# Shaping a minibinder against an archaeal DUF424 protein

Our target was a DUF424 domain-containing protein from Archaea.

Target sequence: MSWFFIKLHTSPNGVVLAVCDAELLGKTIEAEDGLKLEVSEKFYGGEKVDEEELIRLLSEASFSNLLGEKAVKIAIDNGFAHPNSVISFGGVPHLIIMHL

Starting binder: MKDKSVVFRFPKAKKFDVKARSLAKTLEEMGLDVESVEVDSDKREVRIEFRSEVENIEIEIYNSNGSASFRLKL

Predicted complex (target, then binder):
């Protein structure tokens, strides 16, 4: 069973649903060139949800920021985003989605 | 010096102003120093200006099932 952390960021200037694979939260991802990616609890550290809840939240979110192999795969497999939009930073897949 | 701003356009989106600002917020959370966001809803354009030089920010947009997703090249 896969778990995810989600955090809804709201402000007068924008709304973002931040999502990461649960096992990534608080970790530092090390790239082969020595660069490190911190999976910040401030940005991603919110509510813990399962795959079904993640799919529903992504279907409803107007804007999402996803980090991690499992979260990104779920978004692609459910047709929320095009595979070509996935990038890798420090070896961790990253995806940005906006509902039109 | 490269551009201190990025301009991008995307297809019709409900509440374009809010979504354009949400993109700027995402860039800010990724560590880019956003100074201002200028939205032209009629042209479906957003210009994001940064406080410091940005070397090679390119944003590619892909449409899928009523969504746009973004590939960042930093």
């Amino acid at each position: 069973m896969s778990w995810f952390f989600i955090k809804l960021h709201t402000s007068p200037n924008g709304v973002v649903l931040a999502v990461c694979d649960a096992e990534l939260l608080g970790k530092t991802i090390e790239a082969e060139d020595g660069l490190k990616l911190e999976v910040s609890e401030k940005f991603y550290g919110g509510e813990k949800v399962d795959e079904e809840e993640l799919i529903r939240l992504l279907s409803e979110a107007s804007f999402s920021n996803l980090l991690g192999e499992k979260a990104v795969k779920i978004a692609i497999d459910n047709g929320f985003a095009h595979p070509n939009s996935v990038i890798s930073f420090g070896g961790v897949p990253h995806l940005i989605i906006m509902h039109l | 010096m490269k551009d201190k701003s990025v301009v991008f356009r995307f297809p019709k989106a409900k509440k374009f102003d809010v979504k354009a600002r949400s993109l700027a917020k995402t860039l800010e959370e990724m560590g880019l120093d956003v100074e201002s966001v200028e939205v032209d809803s009629d042209k479906r354009e957003v210009r994001i200006e940064f406080r410091s030089e940005v070397e090679n920010i390119e944003i590619e947009i892909y449409n899928s099932n009523g969504s746009a997703s973004f590939r960042l090249k930093l």

All the structures and effects I describe were computed, and none was measured by experiment.

## The strand pairing

We began with K19Y/T26E/G66A/L72F, and the outcome for predicted engagement of the target was a loss. In the parent, the binder's helix residues K19 and T26 had touched target M98 and I96, respectively. Binder L72 also met that isoleucine, and G66 made a backbone hydrogen bond with target L100. The mutant could not be placed reliably, so no single mutation could be blamed.

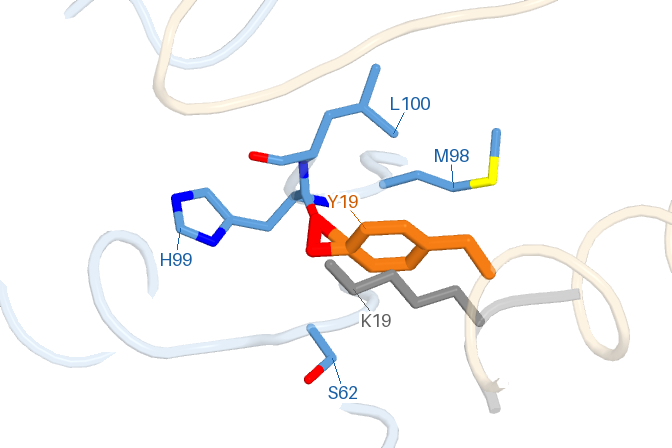
K19Y near target S62, M98, H99 and L100, with the old side chain gray, the new one orange and target residues blue. These views use one predicted model apiece and draw its polar contacts as dashes; only those that persist from model to model count as bonds in the text.

The A68V variant looked like a better predicted binder than the parent, and replaced it. This strand position kept its backbone hydrogen bond with target M98 and its contact with target L100, while valine added packing against the methionine. Valine suits strands, and its extra carbons probably covered this nonpolar patch more fully.

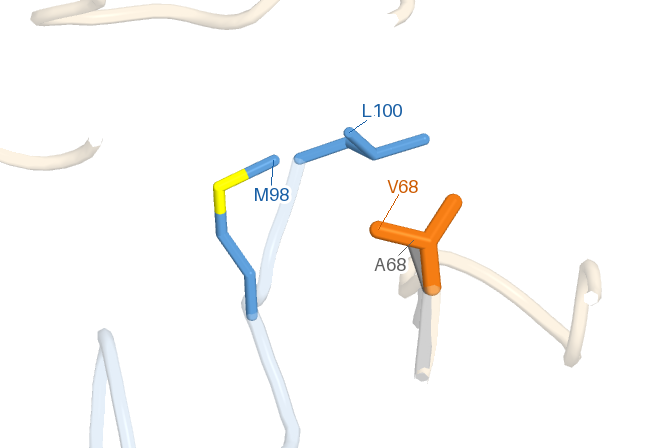
A68V beside target M98 and L100.

Owing to P11E/R21P/S64Y/R71K, the modelled complex weakened greatly. Binder P11 had rested on target L100, R21 on target N13 and S64 on target A81, while R71 hydrogen-bonded to the backbone of target N84 and V86. No dependable structure emerged. A proline inside the helix was one suspect, since it cannot donate a backbone hydrogen bond.

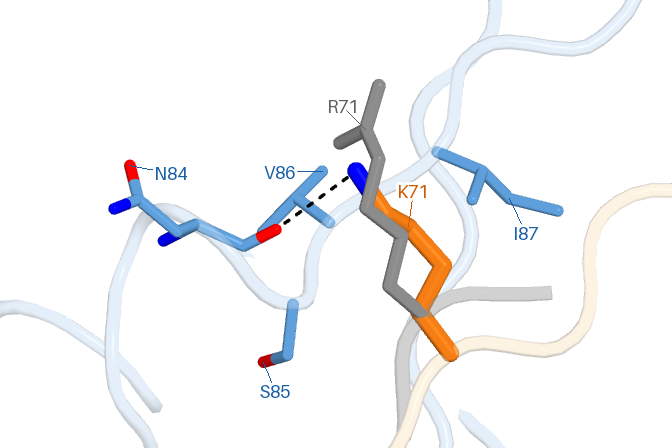
R71K near target N84, S85, V86 and I87.

For A13K/K25L/F70H/R71L, the outcome was a large loss in predicted engagement. Binder A13 had touched target L100, K25 had lain against target H9 and V16, and F70 had covered target F63, I96 and M98. A polar histidine may have suited that greasy patch poorly, and leucine could not reproduce R71's side-chain hydrogen bonds. The pose was too uncertain to check either idea.

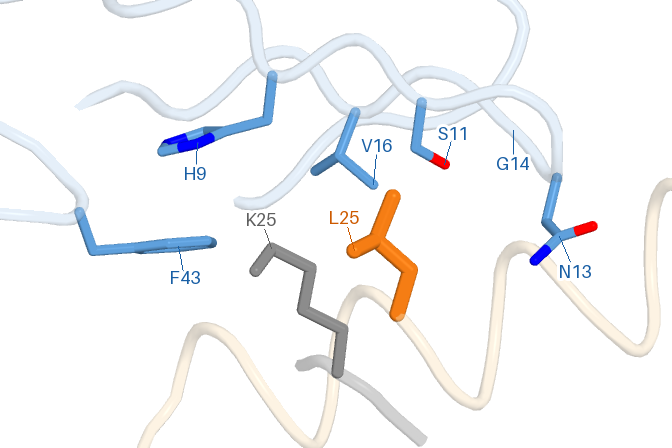
K25L among target H9, S11, V16 and F43.

## The helix and the neighboring strands

The S22P/Y62D/L72T/L74M variant looked like a worse binder than the parent in the model, with no settled pose. Binder S22 had hydrogen-bonded to the backbone of target V15, and Y62 had spread over target H82, N84 and S85. Losing a hydroxyl and an aromatic ring could have hurt, as could trading L72, against target I96, for a polar residue.

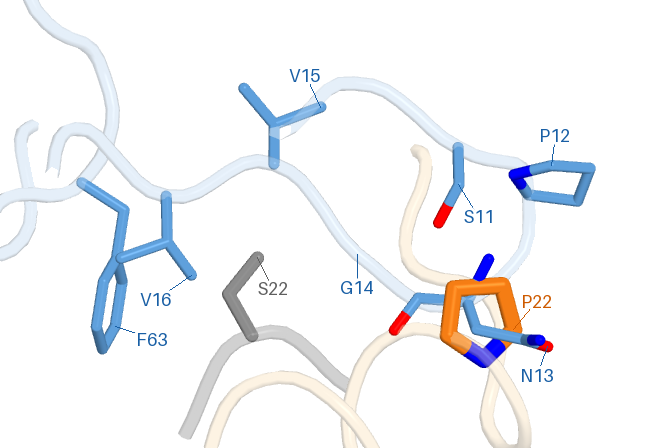
S22P laid onto the earlier pose, near target V15, V16 and F63.

With Y62Q/N63Y/G66F, the predicted complex weakened sharply and its arrangement became unclear. The binder again lost the Y62 ring, and gained one at N63, which had only grazed target H82. Glycine permits backbone angles that other residues resist, so replacing G66 may have strained the binder's turn beside target L100.

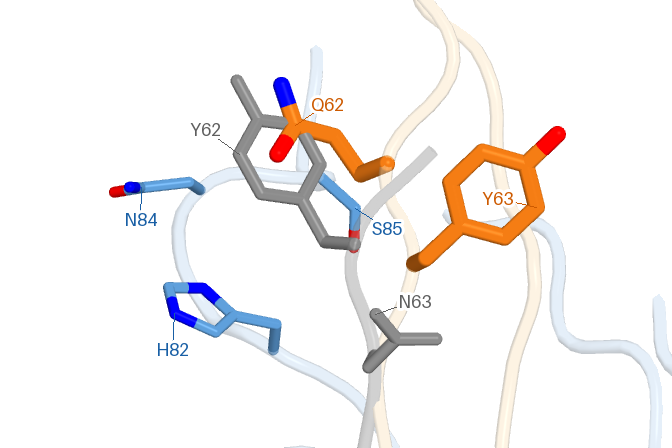
Y62Q/N63Y laid onto the earlier pose, near target H82, N84 and S85.

The outcome of K25F/E29N/S64L/S67Y was an improvement in predicted engagement, and it became the parent. Binder S67 had merely skimmed the surface, whereas tyrosine lay against target F80, I97 and H99 and hydrogen-bonded to the backbone of target S59. Binder L64 reached target G79 as well as A81, and F25 joined N29 against target F43. The larger side chains plausibly buried more surface, though the credit belonged to the group.

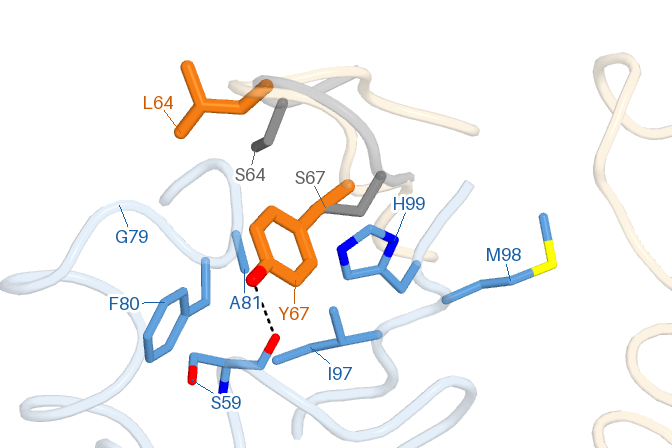
S67Y/S64L near target S59, G79, F80, A81, I97 and H99.

The V18Y/L23I/G66L/R71N variant looked like a far worse predicted binder than the parent. In the helix, binder V18 had touched target G14 and V15, and L23 had touched target F63. The mutant also shortened R71 and once more replaced the turn glycine. With no trustworthy pose, the cause stayed open.

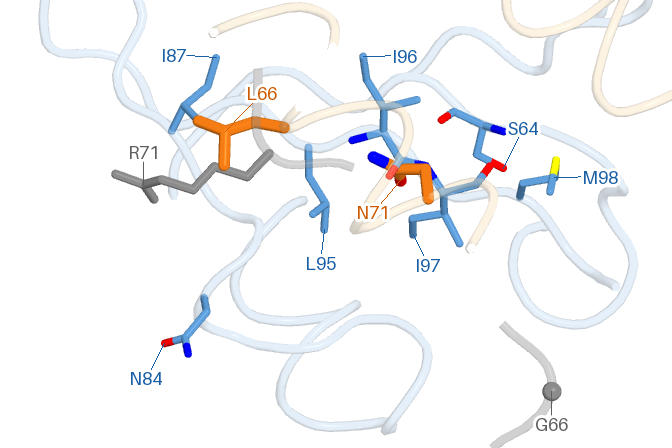
R71N/G66L laid onto the earlier pose, near target N84, I87, I96 and M98.

Owing to F25L/I57L/R71E, the modelled complex strengthened, and we carried all three forward. Binder L25 kept only target V16, E71 gave up arginine's hydrogen bonds and kept only target S85, and position 57 stayed off the interface. Those changes hardly explained a gain. Elsewhere, however, binder N29 found a hydrogen bond to target Y44 and L23 reached target I96, suggesting that the helix had settled differently.

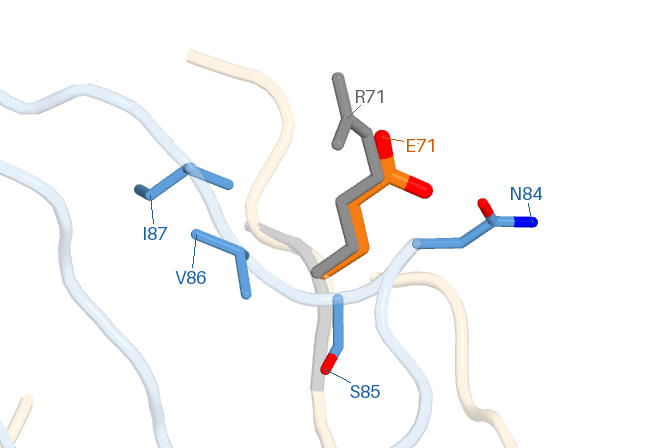
R71E near target N84, S85, V86 and I87.

The outcome of T26S/L72V for predicted engagement was another improvement, giving a new parent. Binder T26 had leaned on target N65 and I96; serine kept the isoleucine contact and hydrogen-bonded to the asparagine. Shedding a methyl group may have let the hydroxyl orient better. Meanwhile, binder V72 drew back from target I87 and I96, so the gain came despite lighter packing there.

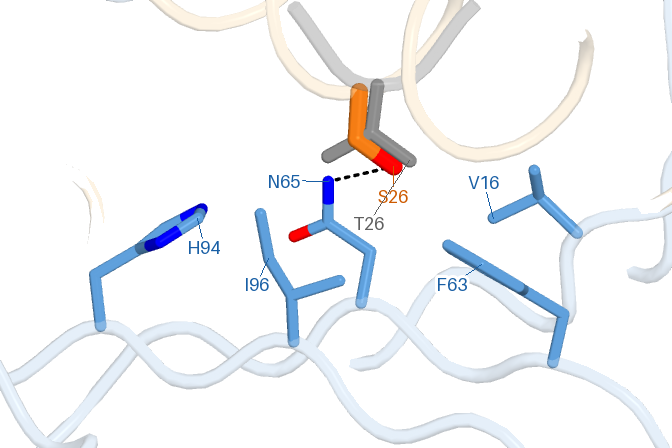
T26S near target V16, F63, N65, H94 and I96.

## The target's loop around S11 and N13

The A13L/S22N/N63R/E71R variant looked like a better binder in the prediction and became the parent. Binder N22 exchanged serine's hydrogen bond to the backbone of target V15 for bonds to target S11 and the backbone of target N13. An amide reaches farther than a hydroxyl and seemed well suited to this polar loop. Binder L13 packed against target L100, and F16 took over from F10 against target M98. Binder R63 stayed peripheral, and the restored R71 simply touched target S85.

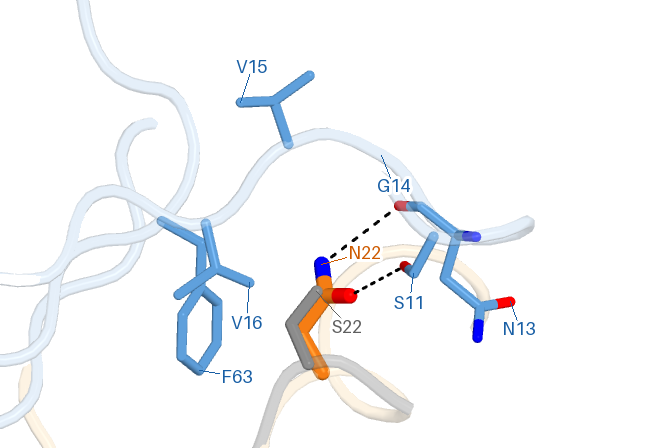
S22N among target S11, N13, V15, V16 and F63.

Owing to K15R/V18D/L25F, the computed complex weakened greatly. Binder position 15 still had no lasting contact, D18 touched target N13 as valine had, and F25 met the same target residues that leucine did in this parent: H9, V16 and F43. The visible losses lay nearby, where binder N22 let go of target S11 and F16 left target M98.

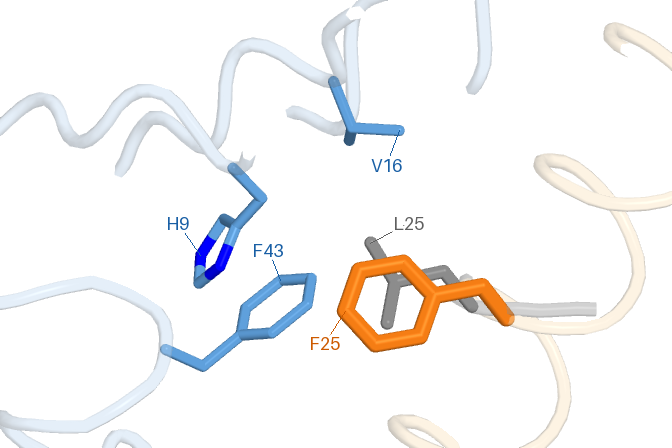
L25F against target H9, V16 and F43.

For K12E/F70L, the outcome was a loss in predicted engagement. Binder E12 only brushed target L100. Binder L70 preserved the backbone bond and packing with target I96, but lost the ring's contacts with target F63 and M98. Both of binder N22's hydrogen bonds to the loop also disappeared.

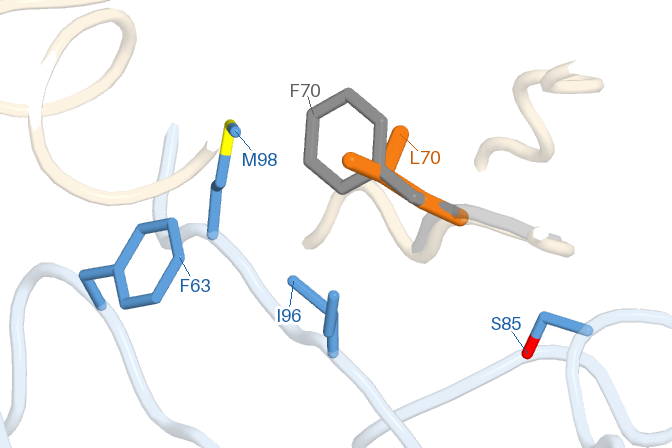
F70L near target F63, S85, I96 and M98.

The F16L/V18H/Y62T/Y67W variant looked like a much worse predicted binder than the parent. Binder W67 touched more of the target than tyrosine had, including M98, and H18 stayed against target N13. But binder L16 no longer reached that methionine, T62 surrendered most of the old ring's contacts, and N22 lost its bond to target S11. The broader tryptophan did not rescue the combination.

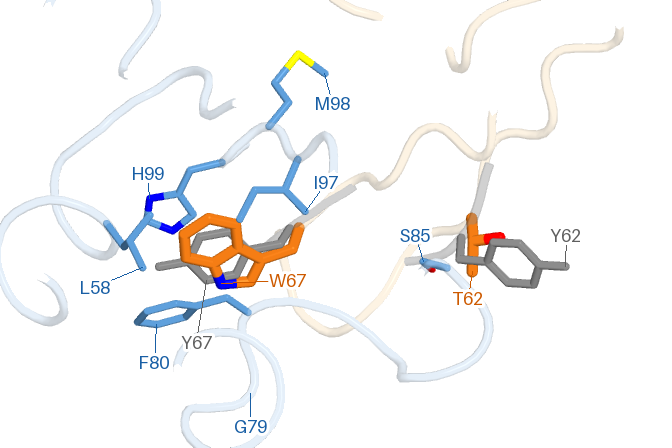
Y67W/Y62T near target F80, S85, I97, M98 and H99.

With L25F alone, the modelled complex weakened. The ring met target H9, V16 and F43 just as leucine did, yet binder N22 lost its hydrogen bond to target S11. I would infer that the extra bulk nudged the helix. Phenylalanine had earlier replaced lysine here within an improved mutant, but this direct comparison favored leucine.

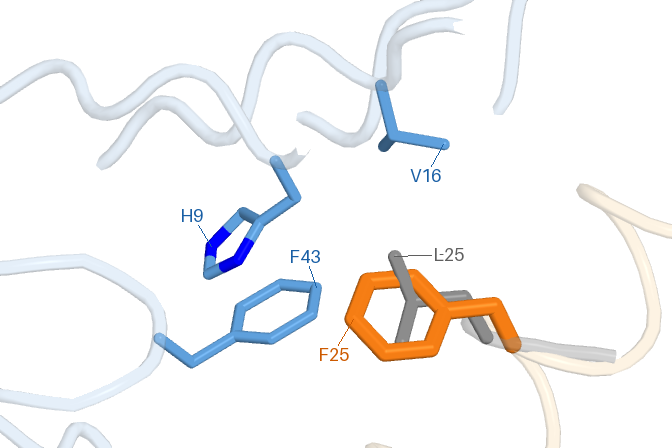
L25F beside target H9, V16 and F43.

The outcome of K12E/V18D was a large loss in predicted engagement. Binder D18 still touched target N13, but N22 lost both loop hydrogen bonds and F16 left target M98. Both mutants carrying V18D fared very poorly, hinting that a carboxylate was unwelcome beside this loop, although it was never tested alone.

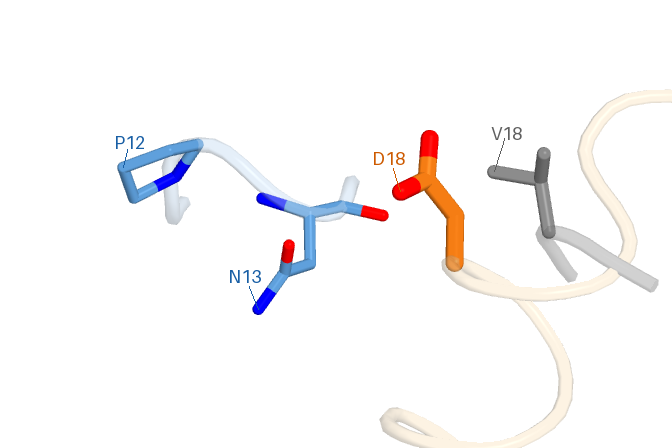
V18D beside target P12 and N13.

## The patch around target F63, I96 and M98

The L32Y/L64Y/F70Y/L74T variant looked like a far worse predicted binder than the parent, and had no reliable pose. Binder L32 and L74 had both touched target L35, and L64 had covered target G79, A81 and H82. Adding a hydroxyl to binder F70 may have put a polar group in a nonpolar site, but the three lost leucines could also have mattered.

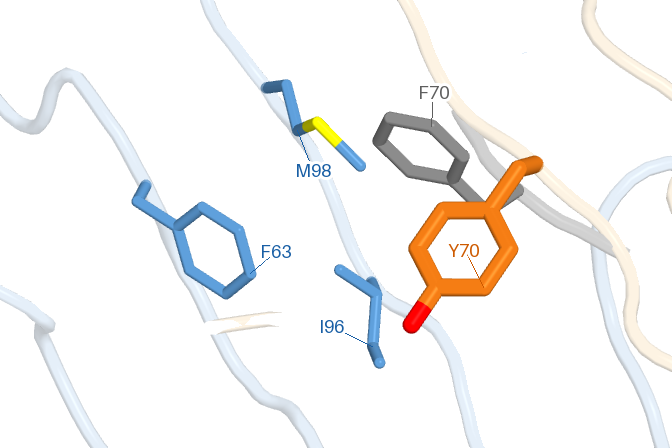
F70Y near target F63, I96 and M98.

Owing to F70L by itself, the predicted complex weakened. Leucine kept the backbone bond and packed against target I96 and M98, but fell short of target F63. Binder N22 again lost both loop hydrogen bonds, and F16 left the methionine. The ring therefore seemed to support contacts beyond its own, and this mutation could account for the earlier K12E/F70L loss.

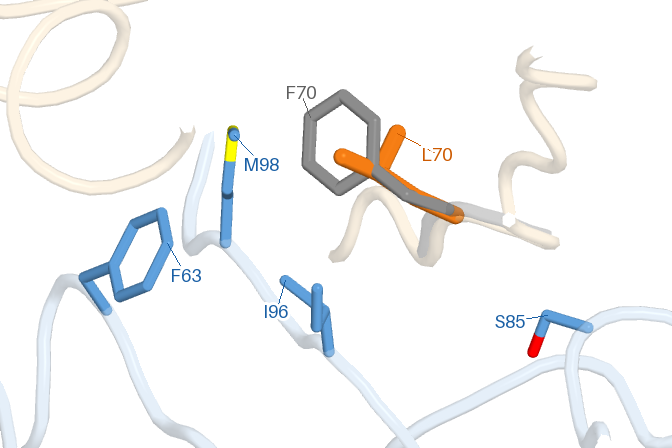
F70L beside target F63, S85, I96 and M98.

## What this target wants from a binder

The best design was the parent established by A13L/S22N/N63R/E71R. It was predicted to bind far better than the start, with a confidently modelled interface.

Final binder: MKDKSVVFRFPKLKKFDVKARNLALSLENMGLDVESVEVDSDKREVRIEFRSEVENLEIEIYRLNGYVSFRVKL

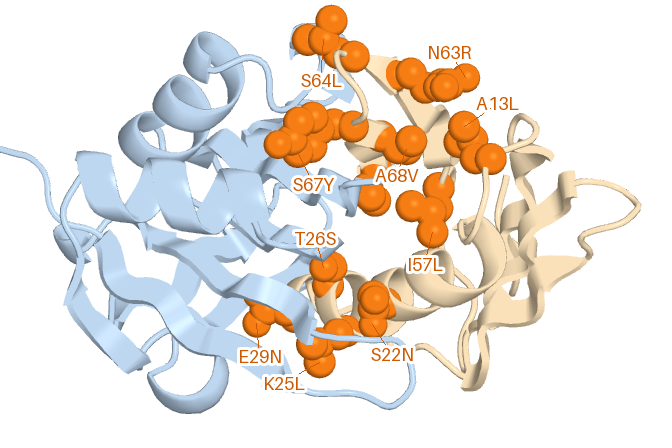
The final complex, with the target pale blue, the binder pale orange and side chains that differ from the start as orange spheres.

The predictions favored a binder strand paired through G66, V68 and F70 with target L100, M98 and I96. Single mutations supported valine over alanine at binder position 68, phenylalanine over leucine at 70, and leucine over phenylalanine at 25.

On evidence from grouped mutations, they also favored polar helix residues with specific partners: binder N22 for target S11 and N13, S26 for target N65, and N29 for target Y44. Binder Y62, L64 and Y67 supplied broad aromatic or aliphatic surfaces around target G79 to S85, while L13 and F16 covered target L100 and M98.

The predictions counselled against shrinking binder F70 or enlarging L25. More tentatively, they disfavored replacing G66 or Y62, putting proline in the helix, and placing aspartate at binder position 18 or a polar ring at 70. Once binder N22 had bonded to target S11, every mutant with a readable pose lost that bond and fared worse, which marked it as a contact to protect.